Mutating a minibinder against a bacterial DUF3291 protein

The starting design is a 74-residue minibinder that lays one strand alongside a strand of its target, a bacterial DUF3291 domain-containing protein, and rests a helix on the neighbouring hydrophobic surface.

Target sequence: MFVELAWWDLNANDPDIDFLAARLNSQVLRQWEGVHNMTAKLWLVSRNTPRWGALMIWHGEKPDISAMPPNISAEIIGRPPDHRTAFDVLNEACLDGWSVAPLRENTIDN

Starting binder: SGYLDLEVPLKTEDQDLELVLMFSNPKAAPLVIKIVLPALQIIFPDLTDEDMDEYEEQLKEAFEEAIEEAEEES

Binder E18, V20, M22 and S24 form backbone hydrogen bonds with target V45, W43, K41 and T39, respectively. The binder's helix covers target V3, L5, W7, L42, I57 and F87, among others. Every structure and effect on binding here is a computer prediction, not a measurement. Each candidate is made from the parent, the best design so far, and compared with it. Mutations are always in the binder.

1. Problem: Binder L40 grazes target L44, and binder F44 rests against target S46 and R51. Does the L40Y, F44R candidate enhance binding? Solution: No, it reduces predicted binding, and the parent stays. The candidate cannot be placed on the target reliably, so its contacts are unknown. An arginine near target R51 could be repelled, but the two mutations cannot be separated.

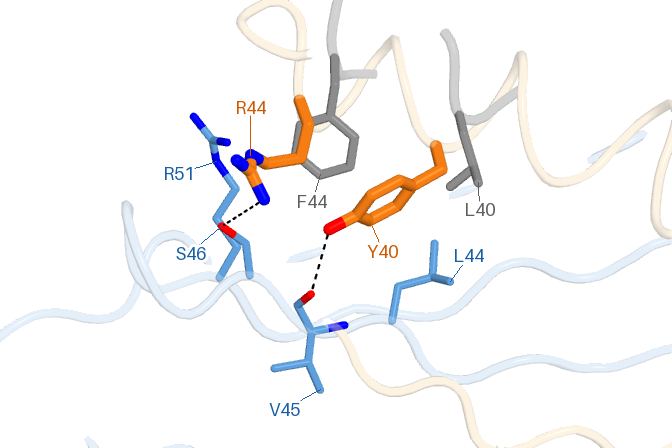
L40Y and F44R near target L44, V45, S46 and R51, with old side chains gray, new ones orange and target residues blue. Here and below, any dashes link polar atoms that lie close in one sampled model; some don't hold up in repeat predictions, and the text doesn't count them.

2. Problem: Binder I43, at the end of the helix, touches target L5 and W7. Is binding enhanced by I43M? Solution: Yes, greatly enhanced in the prediction, and this becomes the parent. M43 keeps both contacts, reaches target L44 and R51, and makes a backbone hydrogen bond with R51. A long, flexible, unbranched side chain probably fits this recess better than isoleucine does.

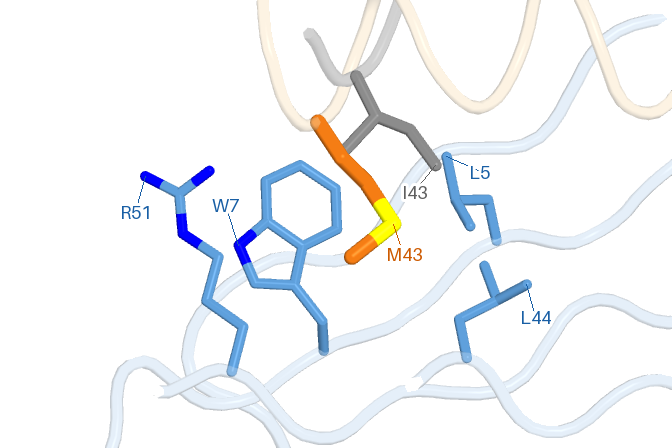
I43M with target L5, W7, L44 and R51.

3. Problem: Binder L31, early in the helix, lies against target M1. Claim: the L31Q candidate binds better than the parent. Agree or disagree? Solution: Disagree; it is predicted to bind worse and is dropped. Q31 only brushes M1, and elsewhere binder Q15 loses its hydrogen bond to target S46. A polar amide is probably a poor partner for methionine.

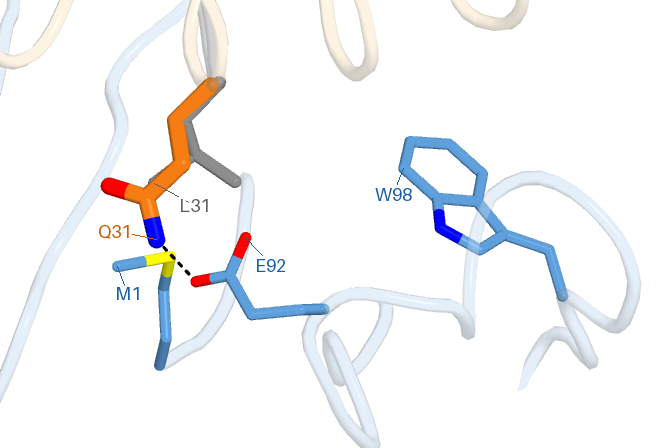
L31Q with target M1, E92 and W98.

4. Problem: Binder Y3 touches target E33 and hydrogen-bonds to the backbone of target G34. Binder E18 forms a salt bridge with target R47, and binder I35 meets target V3, I57 and W98. What verdict would you give Y3E, E18G, I35V? Solution: Unfavourable; predicted binding goes down, and the parent stands. E3 finds no lasting partner, G18 keeps only its backbone pairing, and V35 trades target W98 for L55. Placing an acid near target E33 may hurt, as may a flexible glycine within the strand, but neither is tested alone.

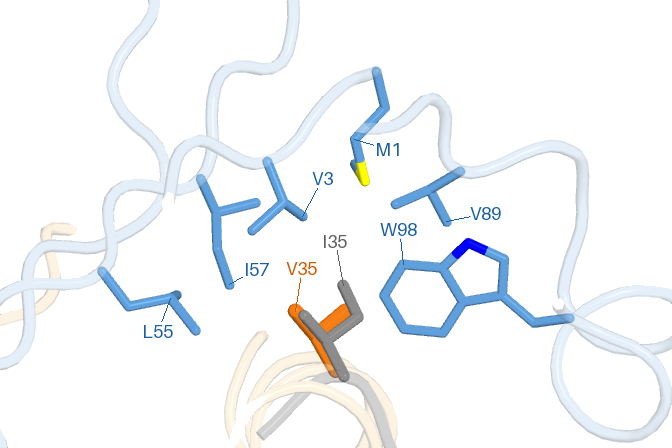
I35V with target V3, L55, I57 and W98.

5. Problem: Binder E18 has its salt bridge to target R47, and binder M43 sits among target L5, W7, L44 and R51. Is the E18S, M43W candidate better, worse or the same? Solution: Worse, by prediction, so neither mutation is kept. S18 loses the salt bridge. The new tryptophan spreads onto target V45, S46 and G53 but leaves L5. The rigid ring may fit less well despite its wider reach, although E18S could also be responsible.

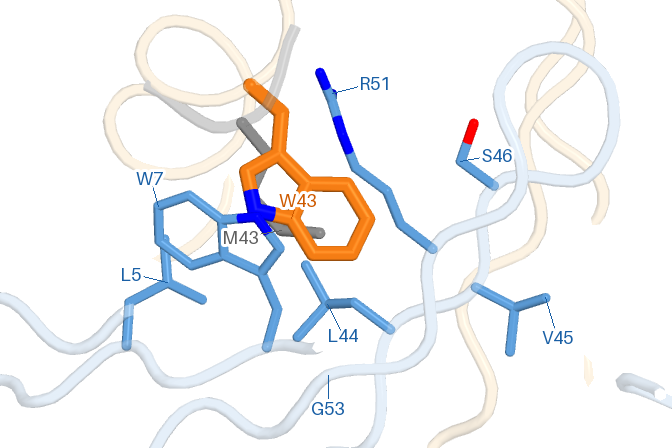
M43W with target L5, W7, L44, V45, S46 and R51.

6. Problem: Binder S24 pairs with target T39 and also hydrogen-bonds to the backbone of target M38 and T39. Binder P38, in the helix, has no consistent contact in this parent. Does S24Q, P38K enhance binding? Solution: Yes, it enhances predicted binding, and both are carried forward. Q24 retains just the backbone pairing, K38 lies against target F87, and binder A39 now meets target L5 and L55. Replacing proline may regularise the helix while lysine's carbon chain covers the aromatic ring, but the credit belongs to the pair.

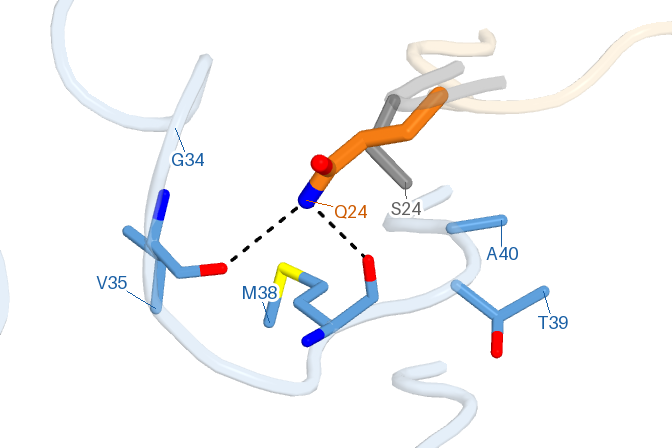
S24Q with target G34, V35, M38, T39 and A40.

7. Problem: Binder V20, in the paired strand, contacts target L24, L29 and W43. Is binding enhanced by V20L? Solution: No, the prediction shows it diminished, and valine stays. L20 touches the same residues, while binder Q15 loses its hold on target S46 and N48. The local contacts do not explain the decline; perhaps the compact, strand-favouring valine sets the strand more precisely.

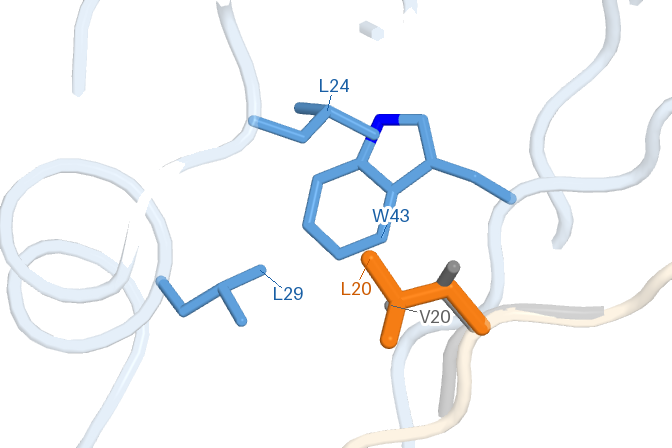
V20L with target L24, L29 and W43.

8. Problem: Binder D5, in the first strand, lies close to target E33. Claim: the D5T candidate is a better binder. Agree or disagree? Solution: Agree, it is predicted to bind better and becomes the parent. T5 lightly touches target L29, binder Y3 shifts its hydrogen bond from target G34 to M38, and binder E18 settles against target R47. The likely benefit is relief of repulsion between two acids, and threonine also suits a strand.

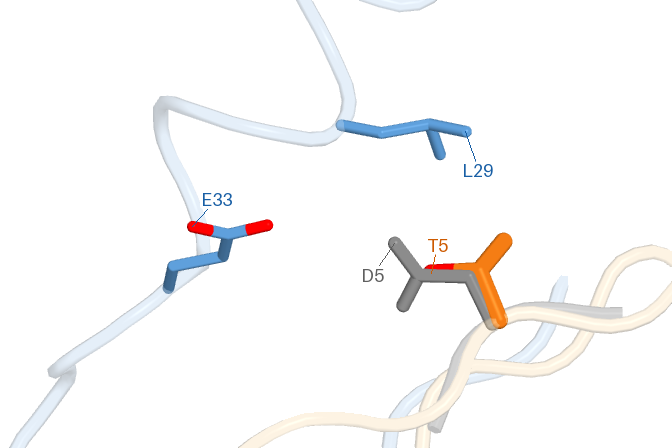
D5T with target L29 and E33.

9. Problem: Binder E7, also in the first strand, has no regular partner on the target. What verdict would you give E7R? Solution: Neutral; predicted binding is flat, and the parent is retained. R7 hydrogen-bonds to the backbone of target L24. Such a bond at the interface's edge may be worth little more than the bond to water it replaces.

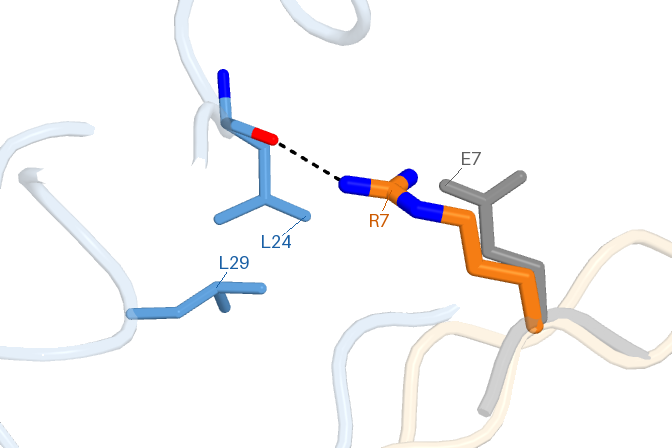
E7R with target L24 and L29.

10. Problem: Binder L21 touches target L42. Binder K34 lies on target W98 and hydrogen-bonds to the backbone of target D96, while binder L37 makes no persistent contact. Is L21T, K34E, L37F better, worse or the same? Solution: Far worse in the model, and it is discarded. T21 still touches L42, and F37 finds no partner. E34 loses the hydrogen bond and most of the contact with W98. Charge reversal near the acidic D96 is a plausible cause, though it is not isolated.

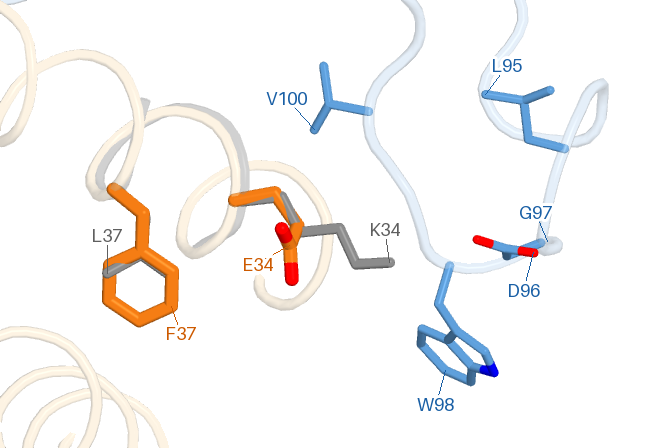
K34E and L37F with target L95, D96, G97, W98 and V100.

11. Problem: Binder Y3 rests on target E33 and M38 and hydrogen-bonds to the M38 backbone. Does Y3T enhance binding? Solution: No, predicted binding is essentially unaltered, and the parent keeps tyrosine. T3 holds on to E33 alone. The tyrosine's contacts with M38 therefore seem dispensable, perhaps because this end of the chain is mobile.

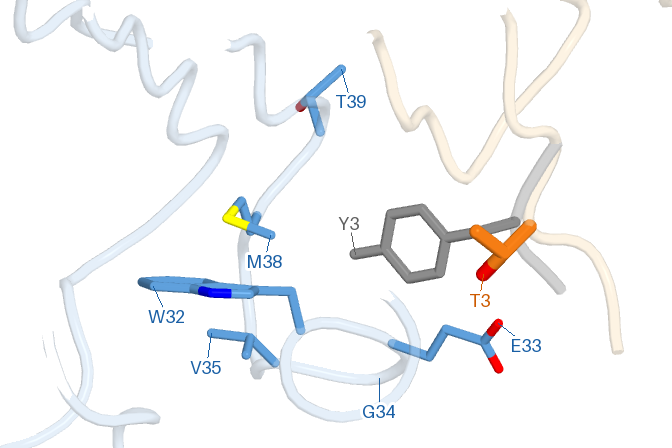
Y3T with target E33, G34 and M38.

12. Problem: Binder F44, just past the helix, lies against target S46 and R51. Is binding enhanced by F44N? Solution: No, computed binding is diminished, so phenylalanine remains. N44 hydrogen-bonds to both residues, while binder Q15 loses its own bond to S46. Although these target residues are polar, a broad ring lying against them apparently does more than a small amide bonding to them.

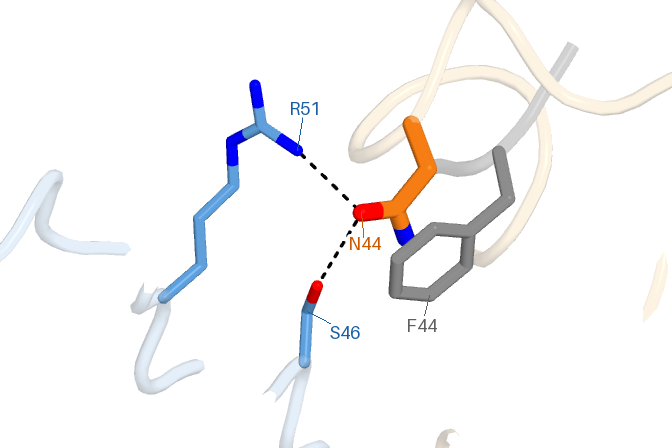
F44N with target S46 and R51.

13. Problem: Binder D16 skims target S46 and N48, and binder V36, in the helix, touches target L42. Claim: D16A, V36F improves on the parent. Agree or disagree? Solution: Disagree; it is predicted to bind far worse and is set aside. A16 makes only faint contacts. F36 extends to target L44 and L55, while binder L19 loses target L44. The ring may crowd the space between the binder's helix and strand, though D16A could contribute.

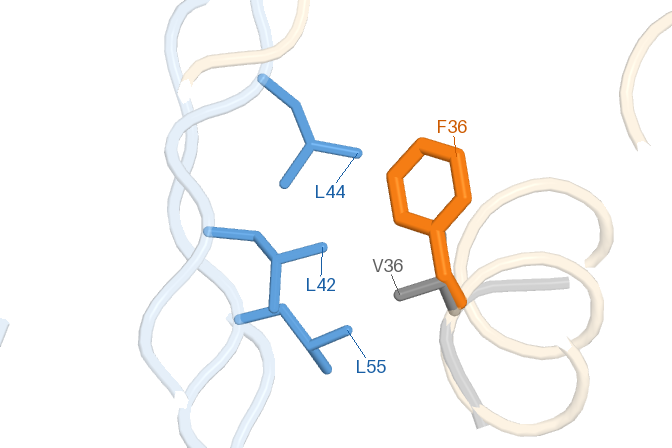
V36F with target L42, L44 and L55.

14. Problem: Binder Q15 hydrogen-bonds to target S46 and touches target N48. Binder V20 meets target L24, L29 and W43, and binder I35 meets target V3, I57 and V89. What verdict would you give Q15I, V20I, I35N? Solution: Strongly unfavourable; predicted binding drops sharply, and the parent stays. I15 loses the hydrogen bond, I20 loses L24 and L29, and N35 retains only V3. An amide in that hydrophobic patch is probably costly, but all three mutations give up contacts.

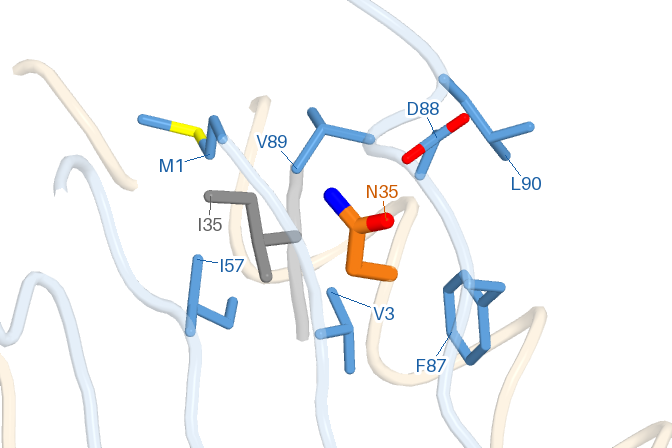
I35N with target V3, I57, F87 and V89.

15. Problem: Binder Q15 engages target S46 and N48, while binder N25, in a loop, has no stable contact. Is Q15R, N25S better, worse or the same? Solution: Worse, according to the prediction, and it is not kept. R15 merely grazes target N48 and T49, and S25 remains unengaged. Losing the S46 hydrogen bond, or adding positive charge near target R47 and R51, may explain it, but N25S could also alter its loop.

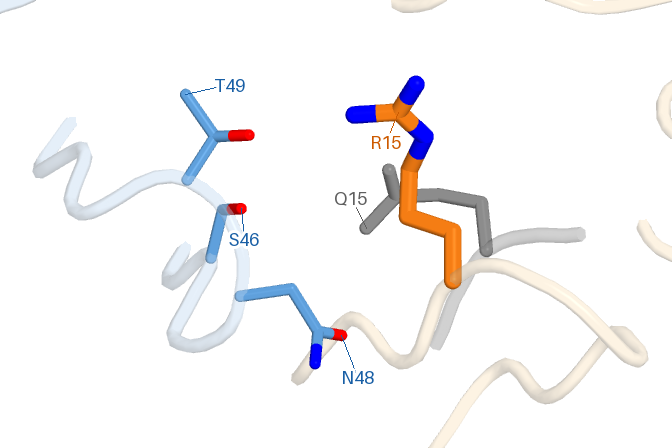
Q15R with target S46, N48 and T49.

16. Problem: Binder Y3 contacts target E33 and M38, binder V20 contacts target L24, L29 and W43, and binder V32 contacts target A40 and I57. Does Y3L, V20D, V32N enhance binding? Solution: No, it greatly reduces predicted binding, leaving the parent in place. L3 keeps only E33, D20 keeps only its backbone pairing, and N32 just brushes target T39 and I57. Since Y3T is tolerated with a similar loss of contact, the polar groups at the two hydrophobic sites are the likelier causes.

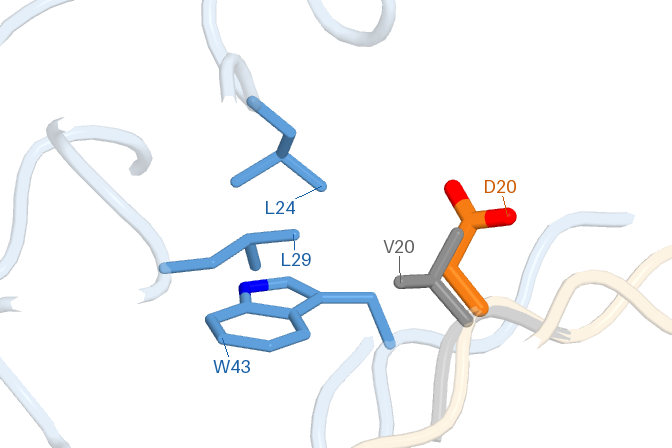
V20D with target L24, L29 and W43.

17. Problem: Binder I42, late in the helix, touches target L5, W7 and F87. Is binding enhanced by I42M? Solution: No, it is essentially unaltered in the model, and isoleucine stays. M42 keeps F87 and exchanges L5 and W7 for target T85. One hydrophobic contact surface seems to compensate for the other.

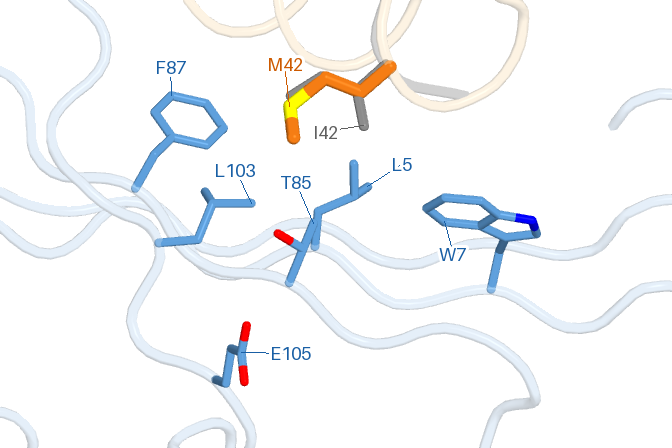
I42M with target L5, W7, T85 and F87.

18. Problem: Binder E18 forms its salt bridge with target R47, binder L21 touches target L42, and binder L37 stays clear of the target. Claim: E18Q, L21T, L37I binds better than the parent. Agree or disagree? Solution: Disagree; it is predicted to be about equal and is not adopted. Q18 loses R47 but keeps the backbone pairing, T21 still meets L42, and I37 remains unengaged. The salt bridge thus appears dispensable. Tolerance of L21T here also points towards K34E or L37F as the trouble in candidate 10.

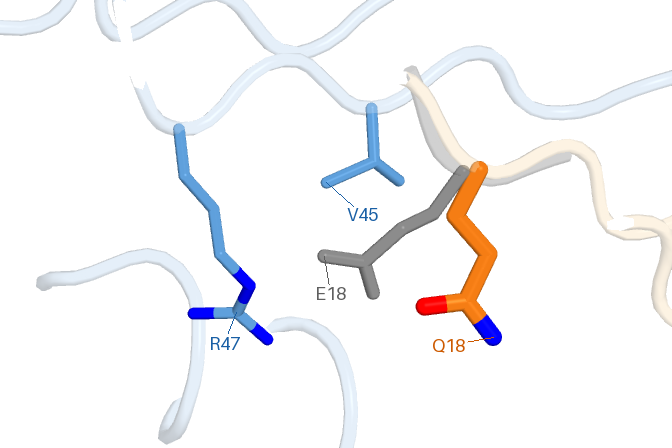
E18Q with target V45 and R47.

19. Problem: Binder Y3 lies on target E33 and M38, binder T12 has no lasting contact, and binder V36 touches target L42. What verdict would you give Y3W, T12S, V36I? Solution: Favourable; predicted binding goes up, and all three are kept. W3 adds contact with target T39 and hydrogen-bonds to the backbone of E33 in place of M38. S12 stays unengaged, I36 still meets L42, and binder L31 gains target W98. A broader ring and a slightly larger aliphatic side chain may both improve the fit, but their shares are unknown.

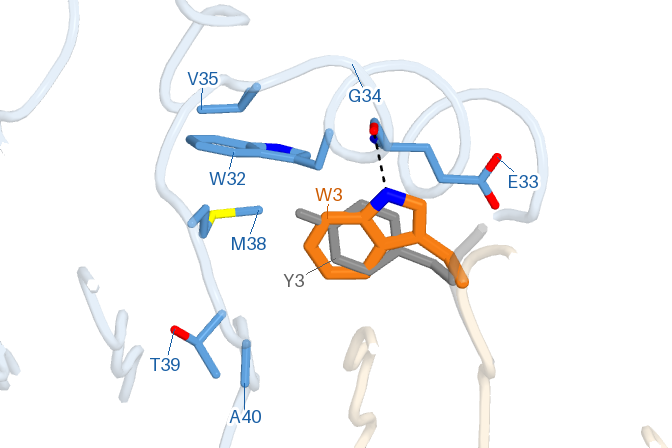
Y3W with target E33, G34, M38 and T39.

Candidate 19 is the best design overall. It carries Y3W, D5T, T12S, S24Q, V36I, P38K and I43M, has a confidently modelled interface, and is predicted to bind far better than the start.

Final binder: SGWLTLEVPLKSEDQDLELVLMFQNPKAAPLVIKIILKALQIMFPDLTDEDMDEYEEQLKEAFEEAIEEAEEES

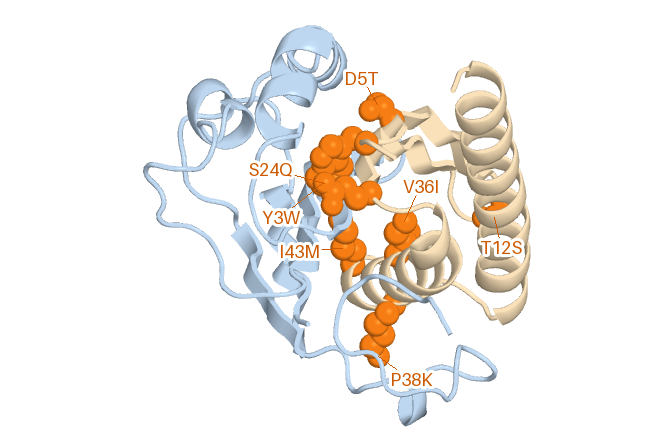
The whole final complex, with the target pale blue, the binder pale orange and side chains that differ from the start as orange spheres.

For this target, the predictions favour a strand paired with target T39 to V45, backed by a closely fitting hydrophobic helix. Single mutations give the clearest guidance. They favour flexible methionine at binder 43, beside target L5, W7 and L44, and neutral threonine at binder 5, near target E33. They also favour valine over leucine at binder 20, leucine over glutamine at 31, and phenylalanine over asparagine at 44. Binder 42 accepts isoleucine or methionine.

Grouped mutations suggest, less firmly, keeping binder 32 and 35 aliphatic, glutamine at 15, and lysine at 34 near target D96 and W98. Lysine at binder 38, tryptophan at 3 and isoleucine at 36 each belong to a favoured combination.

The predictions discourage polar groups at hydrophobic sites and like charges facing each other, and possibly bulky rings at binder 36 and 43. Peripheral polar contacts, including the salt bridge to target R47, appear to matter less than a snug fit in the hydrophobic core.